# Fitting a minibinder to a glyoxalase-like protein

Exposed strand edges pose a mixed chemical problem. Their backbones need hydrogen-bond partners, the nonpolar side chains beside them need cover, and nearby charges need water or an opposite charge. A 69-residue minibinder faces such a site on its target, a glyoxalase-like domain-containing protein from Actinomycetes. All structures and binding effects here come from computer prediction, not from experiments.

Target sequence: MGCDAADPQRLAAFWAQALRYVPEPGYDGPDNASLIDPAGKGPAISFLRVPEGKTAKNRMHIDIRVGGEHLIRTRVAELVTAGATVVREESYGGDELGHVVMLDPEGNEFCVA

Starting binder: HREYSDAEMLAFFERLQDEDSTFIFRNLKNYELGYERDGDNVSVTLSFELEPGVYLDFTMTAPVEEIDQ

In silico complex, binder last:
Amino acid sequence: MGCDAADPQRLAAFWAQALRYVPEPGYDGPDNASLIDPAGKGPAISFLRVPEGKTAKNRMHIDIRVGGEHLIRTRVAELVTAGATVVREESYGGDELGHVVMLDPEGNEFCVA
Amino acid sequence: HREYSDAEMLAFFERLQDEDSTFIFRNLKNYELGYERDGDNVSVTLSFELEPGVYLDFTMTAPVEEIDQ
């Protein structure tokens, strides 16, 4: 099972909305996409189409931390509208929502906490 | 076990990204680096504050013996 960017432009469009990033100038093409943080705080992120048949290990986990149940639920709703899928909710003791496990449009897992 | 420097952990994070990730991150600046050992595994996290109170965390996990390779 491989975790390829089958459609780098589509995946980048989702993550641009998720992170409030914009396309990086000069990185246009069907086989790659790149985003930058317009505020200069976060890293640039590139998405590469991998060759068919190549399998990538996926040992990376991404968290978007917004802090507190109200902000978590608001961000999750925005991400679902952008194309993410909710897998499950996890609560801490005392029934407060701790984080939500989600999939991006290509099935990569990430959390909102 | 020994304490690892930030430079060792960043190099480890970058090596794992090269081998094992759909996403390629560049211009790694303004991050907070942390790591945690859990038995035979180490997790390395780079955290970026994108705006006040909002963070983007990337965590890579691997067996501890891979750090020294």
């Amino acid at each position: 099972m491989g975790c390829d960017a089958a459609d780098p432009q589509r995946l980048a469009a989702f993550w641009a909305q998720a992170l409030r990033y914009v396309p990086e100038p000069g990185y246009d093409g069907p086989d790659n996409a790149s985003l930058i943080d317009p505020a200069g705080k976060g890293p640039a992120i590139s998405f590469l189409r991998v060759p068919e048949g190549k399998t990538a290990k996926n040992r990376m986990h991404i968290d978007i931390r917004v802090g507190g149940e109200h902000l978590i639920r608001t961000r999750v709703a925005e991400l679902v509208t952008a194309g993410a899928t909710v897998v499950r909710e996890e609560s801490y003791g005392g029934d407060e929502l701790g984080h939500v496990v989600m999939l991006d449009p290509e099935g990569n897992e990430f959390c909102v906490a | 076990h020994r304490e690892y420097s930030d430079a060792e952990m960043l190099a480890f994070f970058e090596r794992l990204q090269d081998e094992d990730s759909t996403f390629i991150f560049r211009n790694l600046k303004n991050y907070e680096l942390g790591y945690e050992r859990d038995g035979d595994n180490v997790s390395v996290t780079l955290s970026f504050e994108l705006e006040p109170g909002v963070y983007l965390d990337f965590t890579m996990t691997a067996p501890v013996e891979e750090i020294d390779q």

Initially, binder strand 1 pairs with target A44 and S46, while strand 4 runs along target R59 to R65. Binder F23, F25, F48 and F58 cover nonpolar surface. Each round mutates the reference, meaning the best design so far.

## Round 1: T to D at position 61

This mutation likely makes the binder neither tighter nor looser than the reference. In strand 4, D61 still hydrogen-bonds to target R59 through its backbone, but its new charge forms no salt bridge. T61 stays.

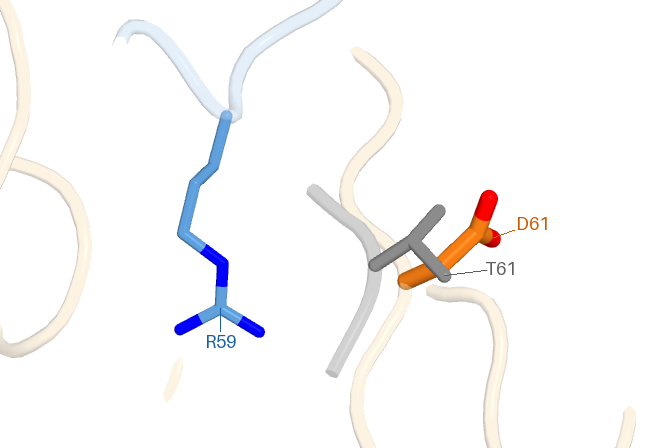
T to D at position 61 beside target R59, with the old side chain gray, the new one orange and the target blue. In every panel, a dashed line is a polar contact in that particular model; the description keeps to bonds found in a majority of the models.

## Round 2: T to S at position 22

The predicted effect is to leave binding as it is. Binder T22, in a loop, only grazes the target. Serine settles against target D4, while binder F23 and F25 lose some packing. T22 stays.

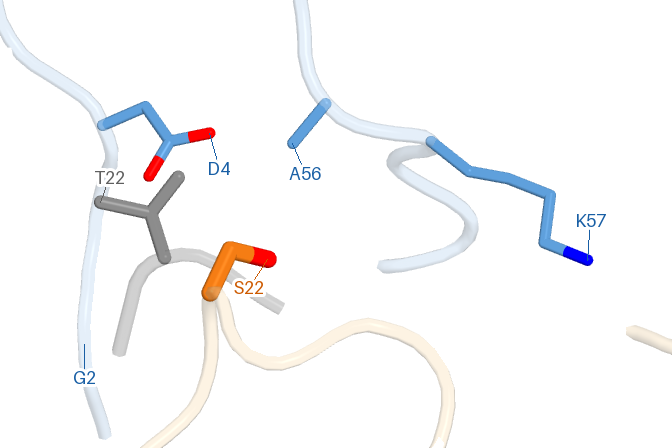
T to S at position 22 near target D4 and K57, with the old binder overlaid on the new pose.

## Round 3: Y to Q at position 55

Glutamine is likely neutral for binding. Like tyrosine, it lies against target R65 and pairs with its backbone, suggesting that this strand 4 position needs no ring. The reference keeps Y55.

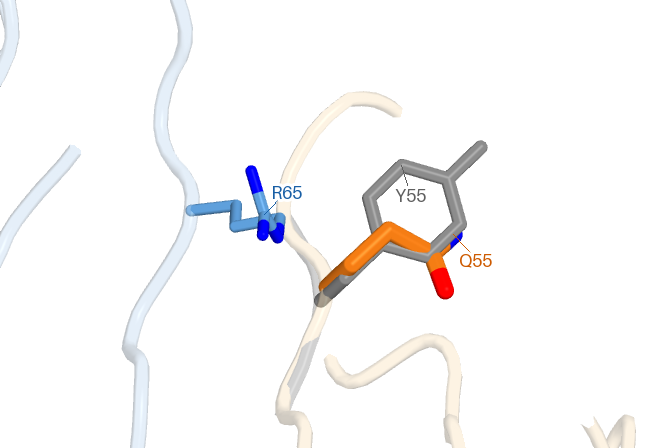
Y to Q at position 55 beside target R65.

## Round 4: Y to W at position 55

When tryptophan enters the reference, predicted binding holds steady. The larger ring keeps the same contacts with target R65 and finds no new partner, so it is not retained.

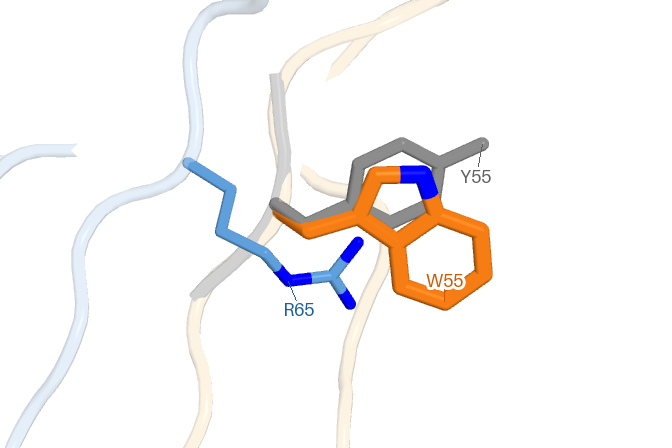
Y to W at position 55 beside target R65.

## Round 5: T to M at position 22

Methionine likely gives neither a tighter nor a looser binder. Its longer side chain reaches from the loop to target C3 and D4, apparently to little effect. T22 stays.

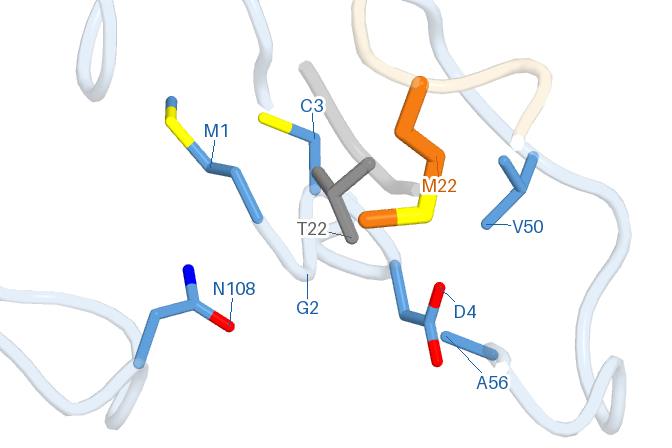
T to M at position 22 near target C3, D4 and V50.

## Round 6: I to T at position 24

This mutation is expected to leave binding unchanged. Threonine preserves strand 1's backbone bond to target S46 but loses the packing against target L48. Binder R26 also loses its hydrogen bond to that serine. Both losses seem tolerable, and I24 stays.

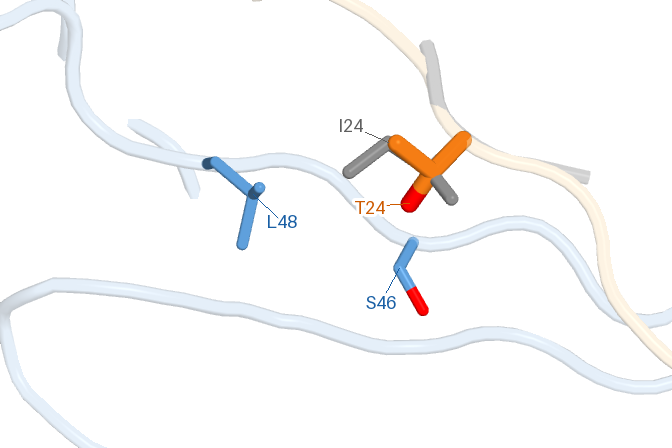
I to T at position 24 beside target S46 and L48.

## Round 7: E to H at position 19 and S to D at position 21

The pair is likely neutral for binding. Histidine in helix 1 gives up the glutamate's salt bridge to target R59, while the loop aspartate merely brushes target N58. Binder D20 and E66 also pair with that arginine, which may cushion the loss. Neither mutation is kept.

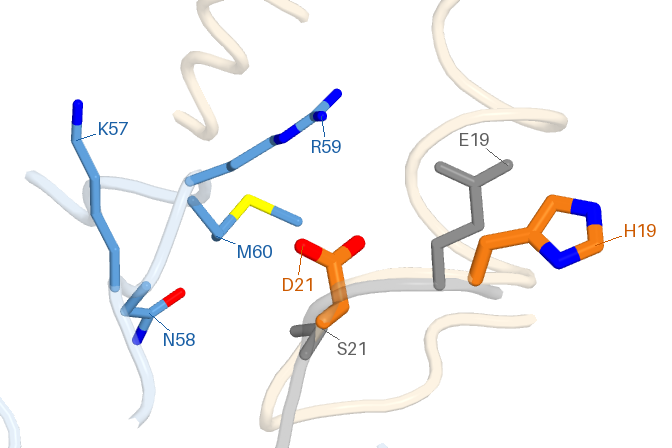
E to H at position 19 and S to D at position 21 near target K57 through M60.

## Round 8: I to F at position 24 and V to T at position 54

With both introduced, modelled binding holds steady. Binder F24 keeps the backbone bond to target S46 and trades target L48 for M1. In strand 4, threonine largely loses valine's contact with target V66. The reference is unchanged.

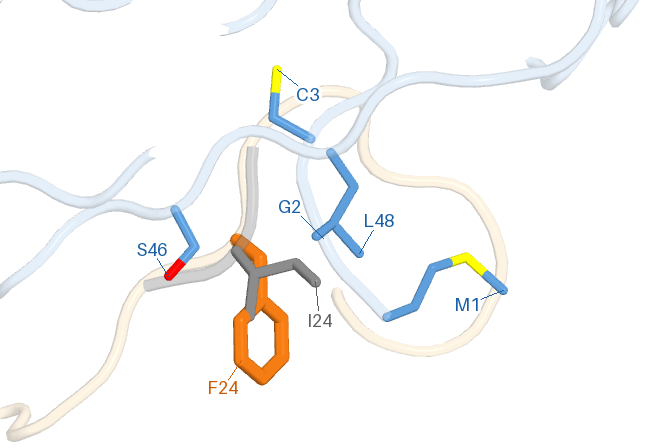
I to F at position 24 near target M1, S46 and L48.

## Round 9: D to R at position 18 and F to I at position 23

Together these likely make a tighter binder, and both enter the reference. Position 18, in helix 1, has no lasting target contact before or after. In strand 1, F23 touches a broad patch including target L11, W15 and I62, whereas I23 rests against just target F47 and M60.

Next door, binder T22 gains a backbone bond to target L48 and packing against target V50. The smaller, strand-favoring isoleucine may let the pairing extend, although neither mutation is tested alone.

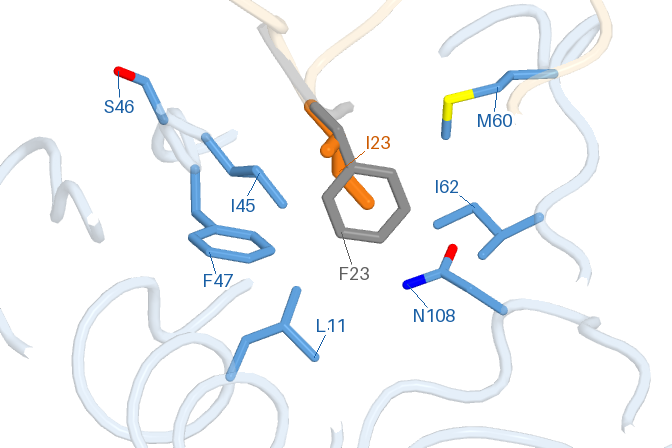
F to I at position 23 among target L11, F47, M60 and I62.

## Round 10: R to F at position 37

The predicted effect is to strengthen binding, and F37 is carried forward. Neither side chain at this strand 2 position makes steady contact with the target, so contacts do not explain the gain. An effect on the binder's own fold is one possibility.

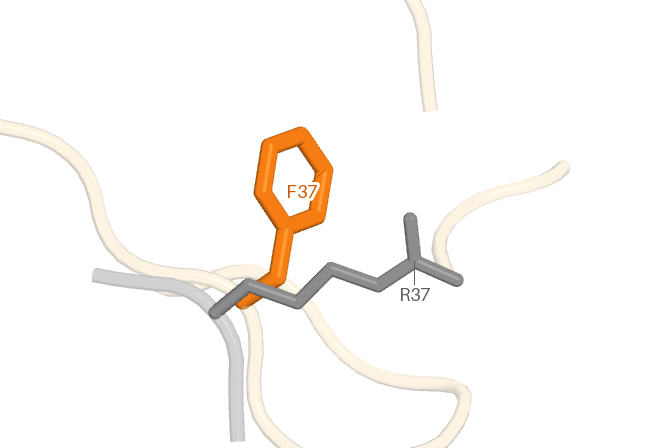
R to F at position 37, with no target residue close enough to draw.

## Round 11: N to E at position 30 and E to A at position 66

These loop mutations are likely neutral for binding. Position 30 still only skims target K41. Alanine removes a salt bridge to target R59, again suggesting that this arginine can spare a partner. Neither is retained.

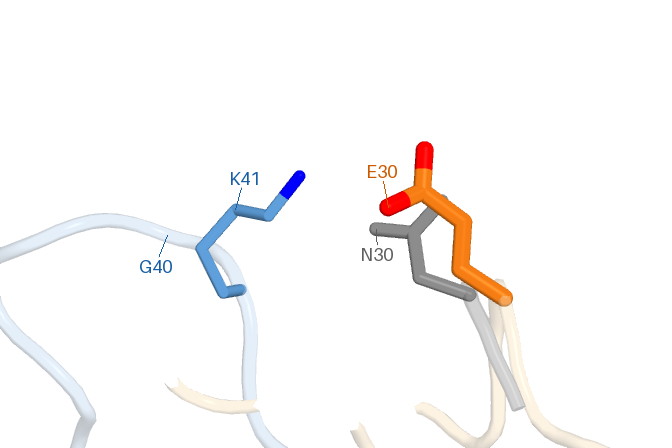
N to E at position 30 near target G40 and K41.

## Round 12: F to S at position 48 and L to E at position 50

When these enter the reference, predicted binding declines, and both are dropped. In strand 3, serine hardly reaches target P43, which the phenylalanine covers. Glutamate replaces a lightly touching leucine and puts negative charge near target D37. Lost packing and repulsion could each contribute.

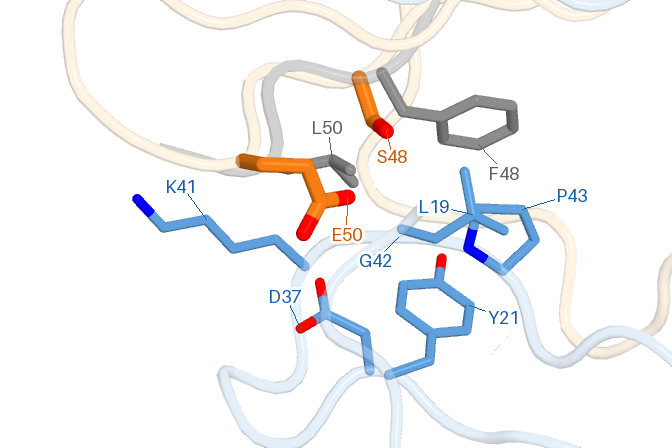
F to S at position 48 and L to E at position 50 near target D37, G42 and P43.

## Round 13: N to Y at position 27 and D to R at position 57

The pair likely makes a looser binder and is not kept. The loop tyrosine adds packing against target A44. In strand 4, arginine preserves the backbone bond to target D63 but replaces aspartate's salt bridge to target R65 with a meeting of positive charges. That reversal is the plausible cause, even though it removes a like-charge pairing with target D63, but its effect is not isolated.

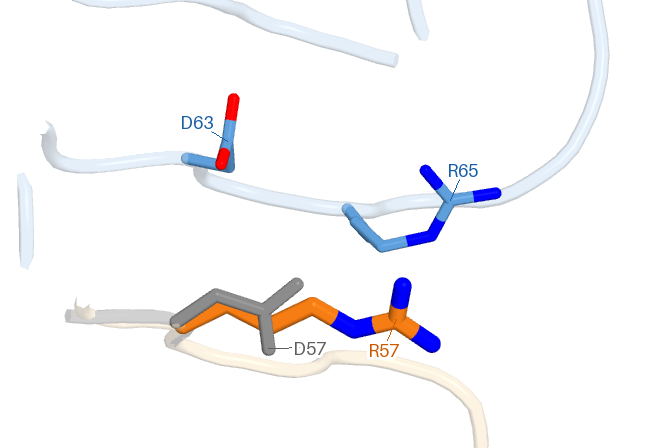
D to R at position 57 beside target D63 and R65.

## Round 14: I to V at position 24 and F to L at position 58

These mutations are predicted to strengthen binding, and both are adopted. Valine keeps the backbone bond to target S46 while releasing target L48. Leucine in strand 4 covers target M60 and I62, as phenylalanine does.

Elsewhere, binder F13 and Q17 reach target M60 and binder F25 reaches target I62, while binder I23 and D57 lose some packing. Smaller side chains may let their neighbors settle closer, though the credit cannot be divided.

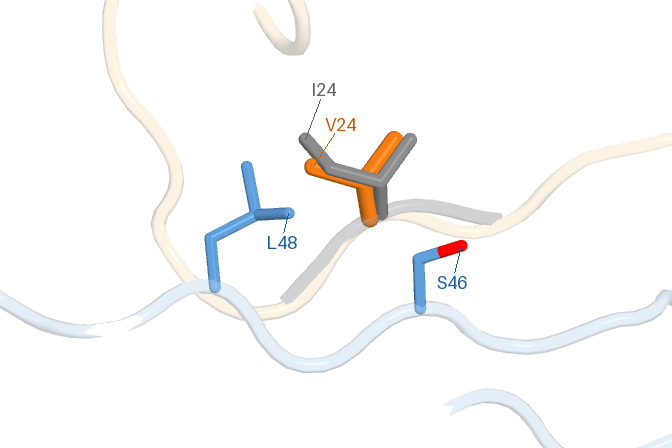
I to V at position 24 beside target S46 and L48.

## Round 15: V to I at position 24 and M to F at position 60

This combination is likely neutral for binding. Isoleucine regains contact with target L48. In strand 4, phenylalanine lies against target R59 and M60 as methionine does, but binder T61 loses its backbone bond to target R59. Gain and loss may cancel, and the reference stands.

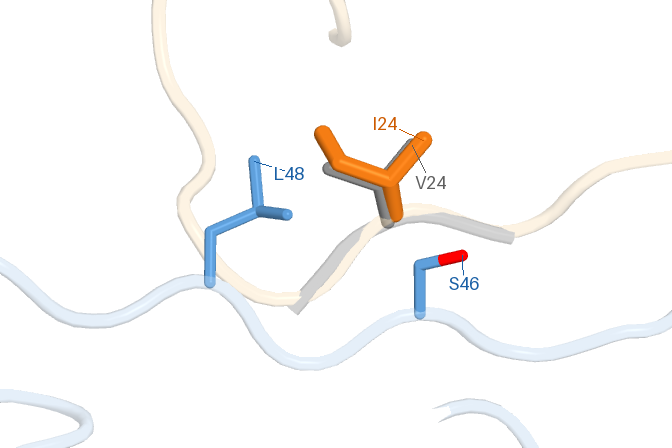
V to I at position 24 beside target S46 and L48.

## Round 16: Y to F at position 55

With phenylalanine here, computed binding holds steady. Backbone pairing and packing with target R65 both survive, so the hydroxyl appears dispensable. Y55 stays.

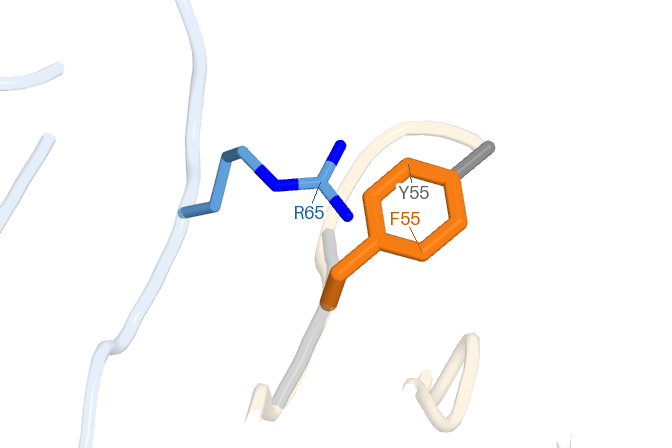
Y to F at position 55 beside target R65.

## Round 17: F to K at position 48 and M to Y at position 60

These likely make a far looser binder, and neither is kept. Lysine lies against target K41, leaving the ring's place on target G42 and P43. Tyrosine retains contact with target M60 but not R59. Binder F13 and Q17 also lose target M60, and binder L56 loses target L19. The cost plausibly reflects widely disturbed packing, to which either mutation could contribute.

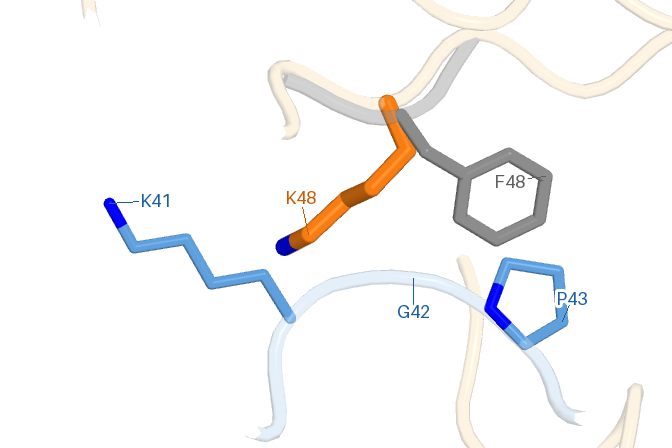
F to K at position 48 near target K41, G42 and P43.

## The resulting design

The best design is the reference from round 14, predicted to bind far better than the start. It carries D to R at position 18, F to I at position 23, I to V at position 24, R to F at position 37 and F to L at position 58.

Final binder: HREYSDAEMLAFFERLQREDSTIVFRNLKNYELGYEFDGDNVSVTLSFELEPGVYLDLTMTAPVEEIDQ

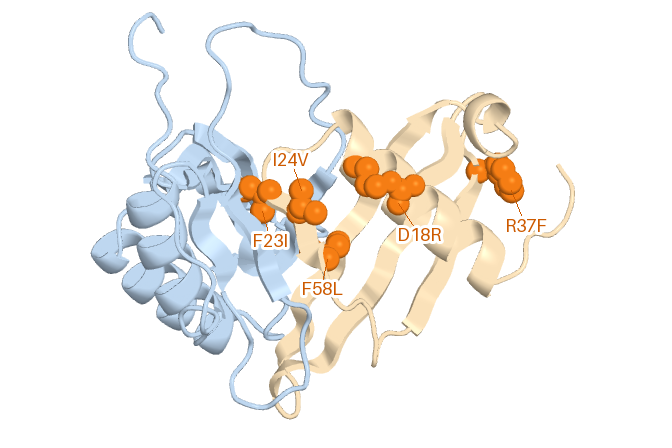
The final complex, with the target pale blue, the binder pale orange and side chains that differ from the start as orange spheres.

## What this target wants

The predictions favor backbone pairing along both strand edges. Binder positions 22, 24 and 26 pair with target L48, S46 and A44, and positions 55, 57, 59 and 61 with target R65, D63, H61 and R59. Positions 22, 24, 55 and 61 tolerate the side chains tried.

For the nonpolar surface around target P43, F47, M60 and I62, they favor aliphatic side chains at binder positions 23 and 58, alongside binder F25, F48 and M60. Both aliphatic choices come from paired mutations, so their individual value is uncertain. Away from the interface, phenylalanine is preferred to arginine at position 37.

The favored design also matches charges: binder D57 with target R65, binder R26 with target E24, binder E51 with target R20, and binder D20 and E66 with target R59, although the E66 bridge appears expendable. Judging from paired mutations, the changes to avoid are a polar or charged residue at position 48, especially with glutamate at 50 or tyrosine at 60, and a positive charge at position 57.